Mutating a minibinder against a RelE/ParE family toxin

The site on this type II toxin-antitoxin system RelE/ParE family toxin from Tabrizicola sp. poses a mixed chemical problem. Aromatic and aliphatic side chains lie between a strand with exposed backbone and helices bearing both kinds of charge, so a binder has to cover nonpolar surface while accommodating the polar groups around it.

Target sequence: MTGQIRLTLRAMRDLDDARRYTEEIWGEAQWLKYFSALQAGFDRIAADPACGQNRGQFLAGMRSLTVGRHLIFFIPVRHAGGEVVVSRIVHQSRNLKALAYAEEPPSKPTHS

Starting binder, 66 residues: MTKEDKKEYKRELQSIKLSINYLIFLPKQYALNGMLTIKTIFKLLKILIKIIKKIINFIKKFGKLL

A model of the two together, with the target as the first chain:
């Protein structure tokens, strides 16, 4: 049985942001085609959670898969059924350092 | 049906299929996150109404030719 894909609430918001942007500029037909590509990406991740790129710099075990203009960030979770959690769906132009910055431990203030 | 009519038929049918696939995906994700709320149900109803309108329009456009 292939693993189950679960989008976090943040990833659900990311998906809706992509929908609104795509529908506004190119219309619903383009969004539906693009969503179909995203869903094929989710299916690939469920079938092979080791696919894509290692993103351990953001969180241990995190990976990403590029679909169109977006990066799907995901984490395989150990439990029955082999669930994979999609944490973010971000446009590839997005500043990835800003995403990793939130996970970085606070640096000790050597200057204060 | 012309060659152009057959292409349009296929495109509109595909649009309906993709819309249905999207409507299957969203409720599953809301349920997995415990977020089947009144707000999300209304969002899903809006999508369903869109699909129904697409189906009605498809039947009106192509039903007479079939």
């Amino acid at each position: 049985m292939t693993g189950q894909i679960r989008l976090t609430l943040r990833a659900m918001r990311d998906l809706d942001d992509a929908r609104r942007y795509t529908e506004e500029i190119w219309g619903e037909a383009q969004w539906l085609k693009y969503f179909s590509a995203l869903q094929a990406g989710f299916d690939r991740i469920a079938a092979d959670p080791a696919c894509g790129q290692n993103r351990g710099q953001f969180l241990a075990g995190m990976r990403s898969l590029t679909v169109g203009r977006h990066l799907i960030f995901f984490i395989p979770v150990r439990h029955a059924g082999g669930e994979v959690v999609v944490s973010r769906i971000v446009h590839q132009s997005r500043n990835l350092k800003a995403l990793a910055y939130a996970e970085e431990p606070p640096s000790k203030p050597t200057h204060s | 049906m012309t060659k152009e009519d057959k292409k349009e038929y296929k495109r509109e049918l595909q649009s309906i299929k993709l819309s249905i696939n999207y409507l299957i995906f969203l409720p599953k994700q809301y349920a997995l996150n415990g977020m089947l709320t009144i707000k999300t149900i209304f969002k899903l109803l809006k999508i369903l109404i869109k699909i129904i309108k697409k189906i009605i329009n498809f039947i009106k456009k192509f039903g007479k030719l079939l």

All structures and binding effects here are inferred by computation, not observed in experiments. Each design mutates the parent, meaning the best binder so far, and its mutations carry forward only if it becomes the new parent.

At the start, the binder's first helix lays Tyr22 and Phe25 on the nonpolar patch, while its Gln29 and Asn33 hydrogen-bond to the target strand. From the second helix, Lys50 and Lys54 form salt bridges with target Glu28.

Design 1 carries p.Leu13Lys, p.Ile24Thr and p.Met35Glu, and predicted binding is essentially unchanged. Binder positions 13 and 24 make no lasting target contact before or after. In the loop, glutamate rests against target Leu9 as methionine does, suggesting that this contact is undemanding.

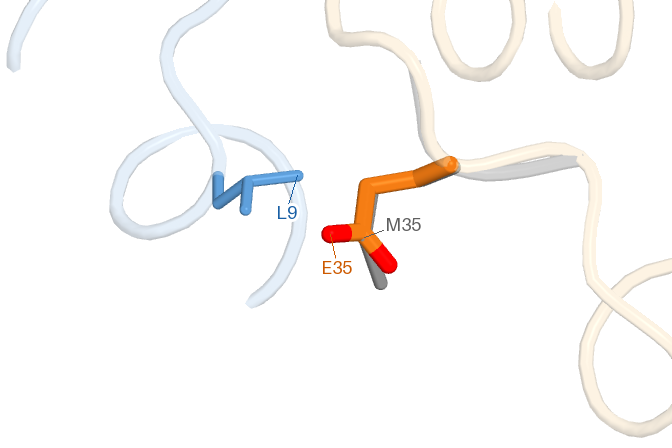
The p.Met35Glu site beside target Leu9, with the old side chain gray, the new one orange and target residues blue. In every panel, a dashed line is a polar contact in that particular model; the text counts only contacts that most of the models share.

Design 2, with p.Asn21Lys, p.Tyr22Gln and p.Met35Glu, is predicted to bind more weakly. Binder position 21 loses its hydrogen bond to target Gln39. Gln22 still meets target Phe35 and hydrogen-bonds to Trp31, but lacks the tyrosine's packing against Arg19 and Trp31. The loop contact persists, so either first-helix mutation is a plausible cause.

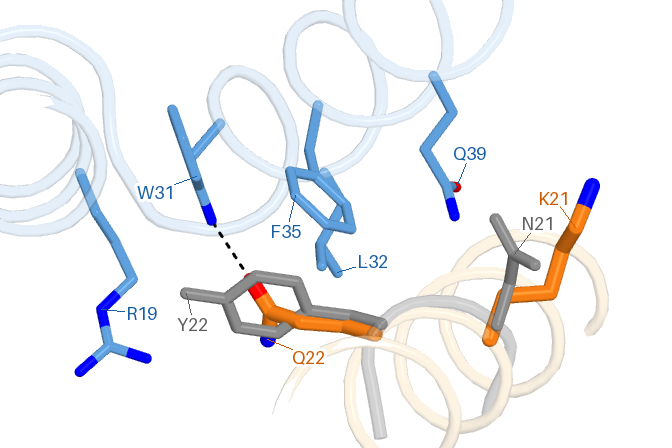
Mutations p.Tyr22Gln and p.Asn21Lys with target Arg19, Trp31, Phe35 and Gln39.

Design 3 combines p.Lys43Ile and p.Lys54Glu in the second helix, and predicted binding is much weaker. Position 54 trades its salt bridge with target Glu28 for a close approach of two negative charges, a likely penalty. Isoleucine also gives up a faint contact with target Asp16.

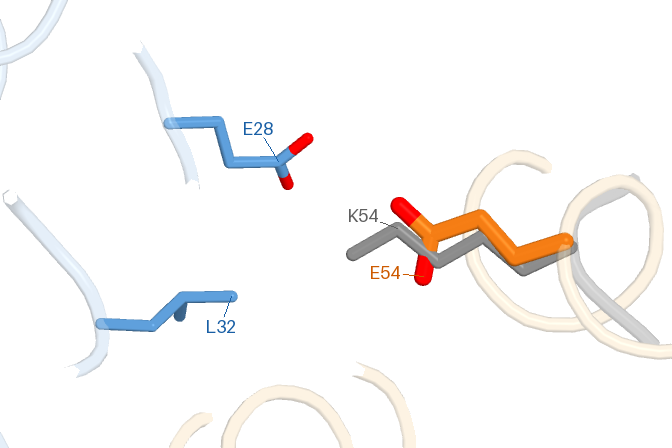
Mutation p.Lys54Glu near target Glu28 and Leu32.

With p.Tyr22Asp and p.Tyr30Thr, design 4 is predicted to bind far more weakly. The parent's Tyr22 covers target Arg19, Trp31 and Phe35, and its Tyr30 covers target Met12. The mutant cannot be placed reliably, so its contacts are unknown, but small polar groups are probably poor substitutes on this largely nonpolar surface.

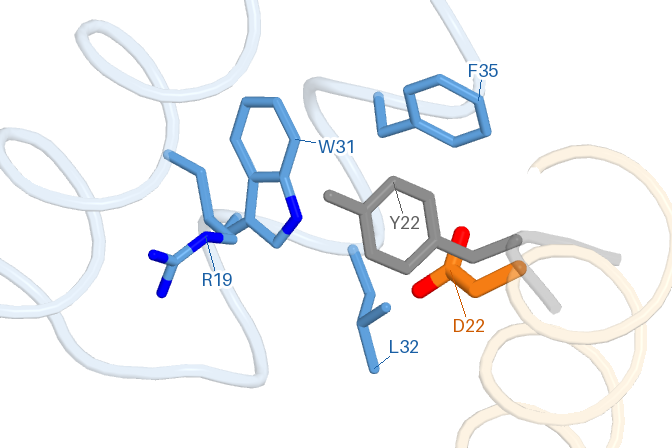
Mutation p.Tyr22Asp laid onto the parent's pose, with target Arg19, Trp31 and Phe35.

Design 5 introduces p.Glu4Lys, p.Ser15Asn and p.Lys43Arg, and is predicted to bind more tightly. Where lysine only grazes target Asp16, arginine forms a salt bridge, although it also nears the positive target Arg19. Binder position 4 stays off the interface, Asn15 brushes target Ala29 and Leu32, and Tyr22 gains contact with that same leucine. The bridge is an attractive explanation, but is not tested alone. This becomes the parent.

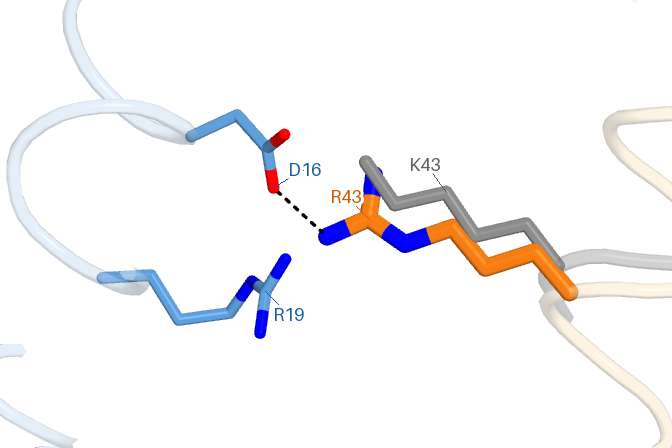
Mutation p.Lys43Arg with target Asp16 and Arg19.

For design 6, p.Asn21Thr, p.Tyr22Trp and p.Arg43Ala give weaker predicted binding. Tryptophan keeps the tyrosine's partners and adds target Leu15, while position 21 touches the target only lightly with either residue. Alanine removes the bridge to target Asp16, which may outweigh anything the larger ring offers.

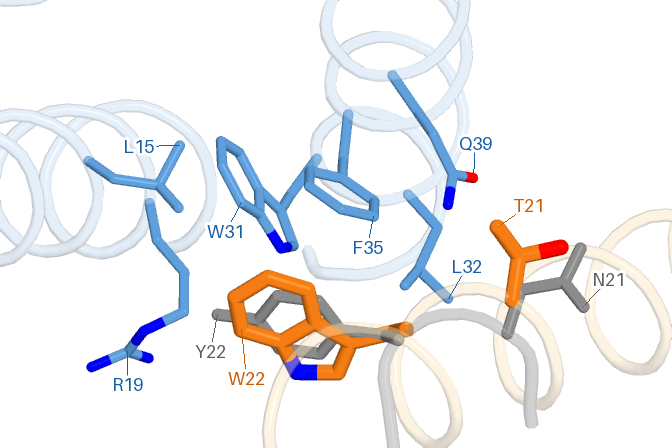
Mutations p.Tyr22Trp and p.Asn21Thr among target Leu15, Trp31, Phe35 and Gln39.

Design 7 pairs p.Leu13Lys with p.Leu18Glu, and predicted binding is stronger. Position 13 remains away from the target. Binder Leu18 lies against target Leu32 and Lys33, whereas Glu18 retains only the leucine, and binder Tyr22 loses contact with target Arg19. These contacts do not explain the gain. Both mutations pass into the new parent.

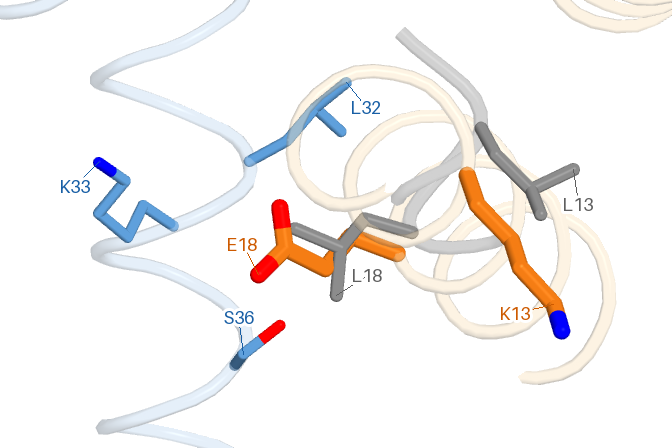
Mutations p.Leu18Glu and p.Leu13Lys, with target Leu32, Lys33 and Ser36.

Design 8 makes the single mutation p.Lys54Arg and is predicted to bind much more weakly. The salt bridge with target Glu28 survives, and binder Ser19 gains contact with target Leu32, so the contacts leave the loss unexplained. Keeping the charge is evidently not enough in this model.

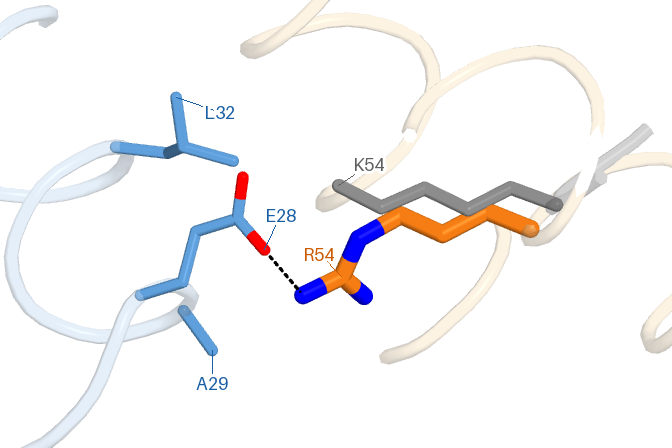
Mutation p.Lys54Arg beside target Glu28, Ala29 and Leu32.

In design 9, p.Glu18Pro and p.Arg43Trp make predicted binding far weaker, and no dependable arrangement of the complex emerges. Proline may distort the first helix where it meets target Leu32, and tryptophan cannot supply the salt bridge to target Asp16. Their effects cannot be separated.

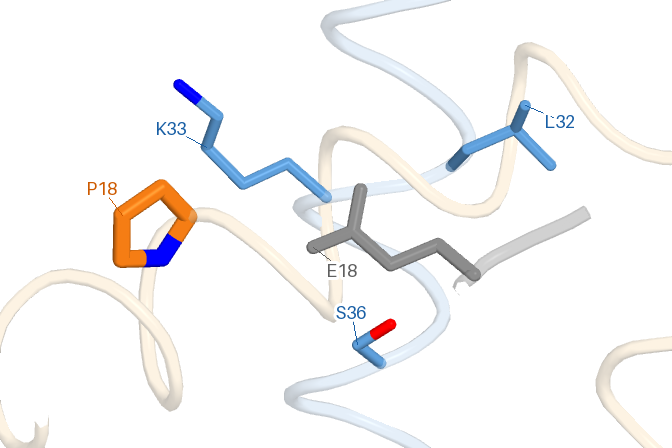
Mutation p.Glu18Pro laid onto the parent's pose, near target Leu32, Lys33 and Ser36.

Design 10, carrying only p.Pro27Ala, is predicted to bind more tightly. Neither residue holds a contact with the target, but nearby binder Gln29 now also lies against target Arg6. Alanine restores a backbone hydrogen-bond donor and suits a helix, so it may steady the segment facing the target strand. This design takes over as parent.

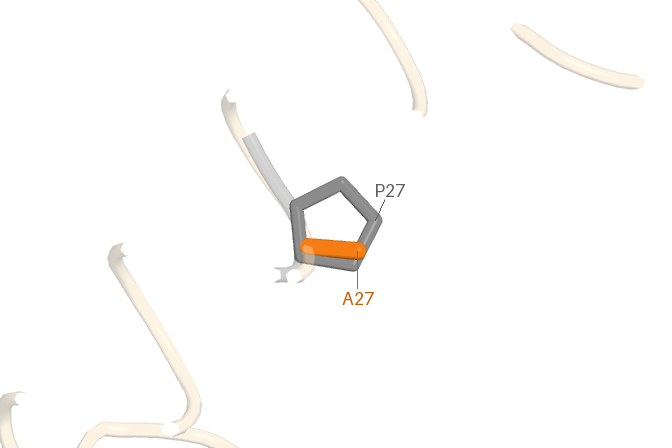
Mutation p.Pro27Ala, with no target residue close enough to draw.

Design 11 brings p.Asp5Gln, p.Glu18Gln and p.Tyr22His, with little change in predicted binding. Position 5 is off the interface, and Gln18 meets target Leu32 and Lys33 as glutamate does in this parent. Histidine preserves the packing with target Trp31, Leu32 and Phe35 and adds a hydrogen bond to Trp31, so a smaller aromatic ring seems acceptable.

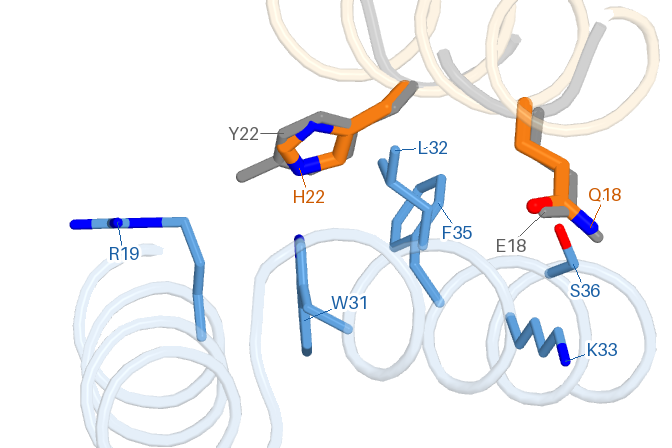
Mutations p.Tyr22His and p.Glu18Gln with target Trp31, Leu32, Lys33 and Phe35.

Design 12 contains p.Tyr22Ile, p.Phe25Gln and p.Gln29Trp. Predicted binding is much weaker, and the binder's placement is uncertain. In the parent, Phe25 sits against target Leu7, Phe35 and Phe42, and Gln29 hydrogen-bonds to the backbone of target Ile5 and Leu7. Removing the rings at 22 and 25 along with that amide probably undermines both packing and strand recognition.

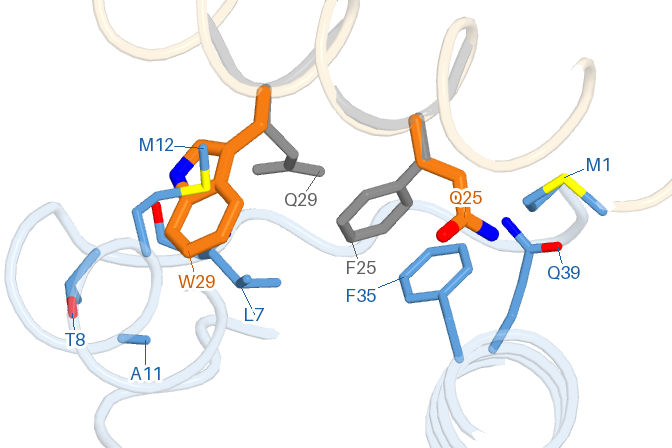
Mutations p.Gln29Trp and p.Phe25Gln laid onto the parent's pose, with target Leu7, Met12 and Phe35.

With p.Glu18Asp, p.Gln29Ser and p.Met35Tyr, design 13 is predicted to bind more weakly. Serine keeps contact with target Met12 but loses the backbone hydrogen bonds, presumably for lack of reach. Aspartate loses target Lys33, and tyrosine retains target Leu9. Binder Asn21 and Tyr22 regain their contacts with target Gln39 and Arg19, respectively, without rescuing the design.

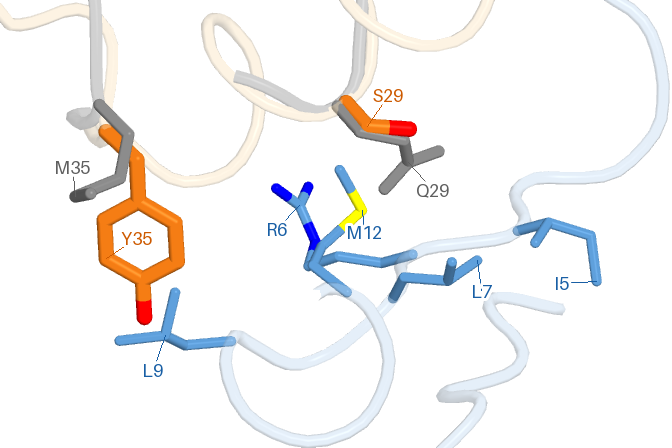
Mutations p.Gln29Ser and p.Met35Tyr along target Ile5, Leu7, Leu9 and Met12.

Design 14 joins p.Tyr22Gln, p.Phe25Trp and p.Asn33Thr, giving far weaker predicted binding. The binder docks differently: Gln22 now bonds to the strand backbone, and Trp25 lies among target Met12, Leu15, Trp31 and Phe35, hydrogen-bonding to Asp16. Thr33 meets target Leu32, whereas Asn33 bonds to target Arg6 and the Leu7 backbone. The new contacts appear to be a poor replacement for the original arrangement.

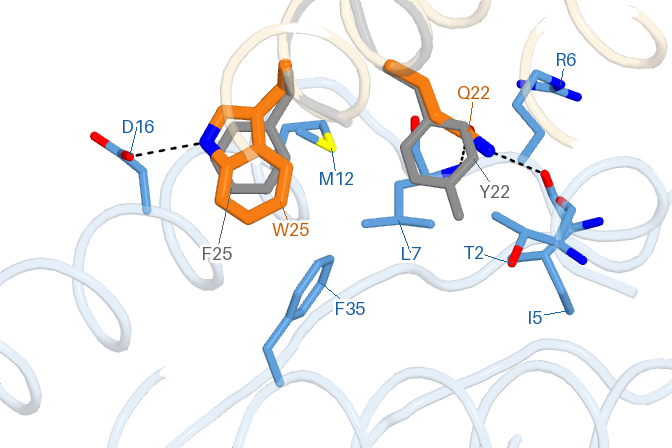
Mutations p.Phe25Trp and p.Tyr22Gln, with the parent laid onto the new pose, near target Ile5, Leu7, Met12, Asp16 and Phe35.

Design 15 is the reversion p.Glu18Leu, and predicted binding stays about level. Both side chains lie against target Leu32 and Lys33, and the Asn21 hydrogen bond to target Gln39 and Tyr22 contact with target Arg19 return. Glutamate thus shows no clear advantage here, which cautions against crediting it alone for design 7.

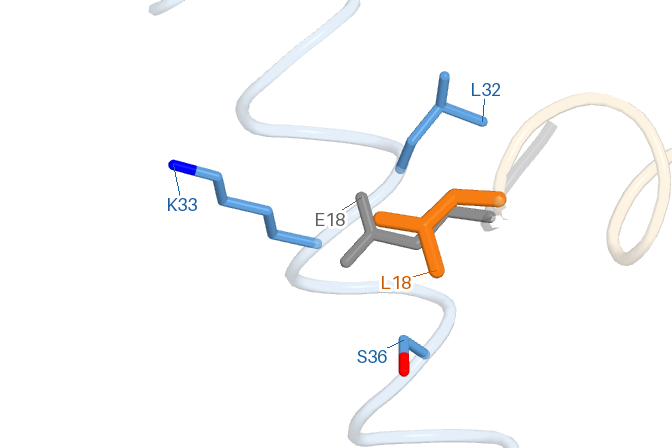
Mutation p.Glu18Leu beside target Leu32, Lys33 and Ser36.

Design 16 combines p.Glu18Leu, p.Ile24Lys and p.Met35Glu and is predicted to bind about as tightly as the parent. The contacts shift as in design 15. Binder position 24 stays clear of the target and Glu35 still meets target Leu9, again suggesting tolerant positions.

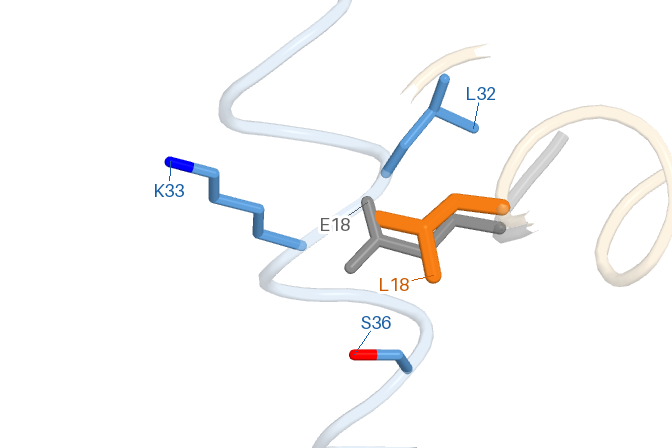
The p.Glu18Leu site in design 16, with target Leu32, Lys33 and Ser36.

For design 17, with p.Tyr22Phe, p.Leu26Gln and p.Leu32Met, predicted binding is weaker. Phenylalanine keeps the ring's partners and adds target Arg19, while methionine keeps target Arg6 and adds Gln4. Position 26 exchanges a glancing contact with target Met12 for one with Leu15. A polar amide may be unwelcome there, but the contacts identify no clear cause.

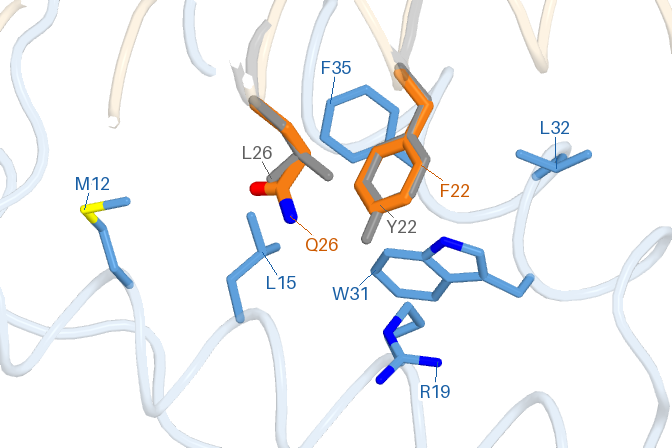
Mutations p.Tyr22Phe and p.Leu26Gln among target Met12, Leu15, Arg19, Trp31 and Phe35.

The best binder overall is design 10, which accumulates p.Glu4Lys, p.Leu13Lys, p.Ser15Asn, p.Leu18Glu, p.Pro27Ala and p.Lys43Arg. It is predicted to bind far more tightly than the starting binder, and its interface is modelled with confidence.

Final sequence: MTKKDKKEYKREKQNIKESINYLIFLAKQYALNGMLTIKTIFRLLKILIKIIKKIINFIKKFGKLL

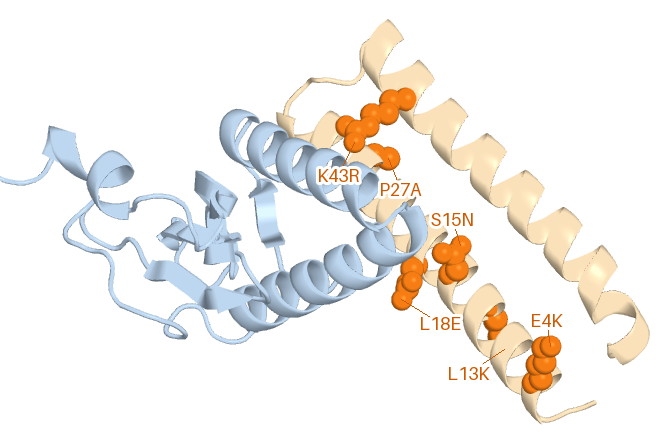
The whole final complex, with the target pale blue, the binder pale orange and side chains that differ from the start as orange spheres.

The predictions favor a first helix that presents aromatic rings to the target's nonpolar patch and amides to its strand. On the binder, that means Tyr22 (or histidine), Phe25 and Tyr30 for packing, with Gln29 and Asn33 for backbone hydrogen bonds, although this evidence comes from combined mutations. Alanine is favored over proline at 27, even without a target contact. On the second helix, the favored pattern is Arg43 facing target Asp16, and Lys50 and Lys54 facing target Glu28. Binder positions 24 and 35 appear permissive, and 18 accepts leucine, glutamate or glutamine. The predictions argue against proline in the contacting helix, glutamate or even arginine at 54, loss of the positive charge at 43, and removal of the central rings or strand-binding amides.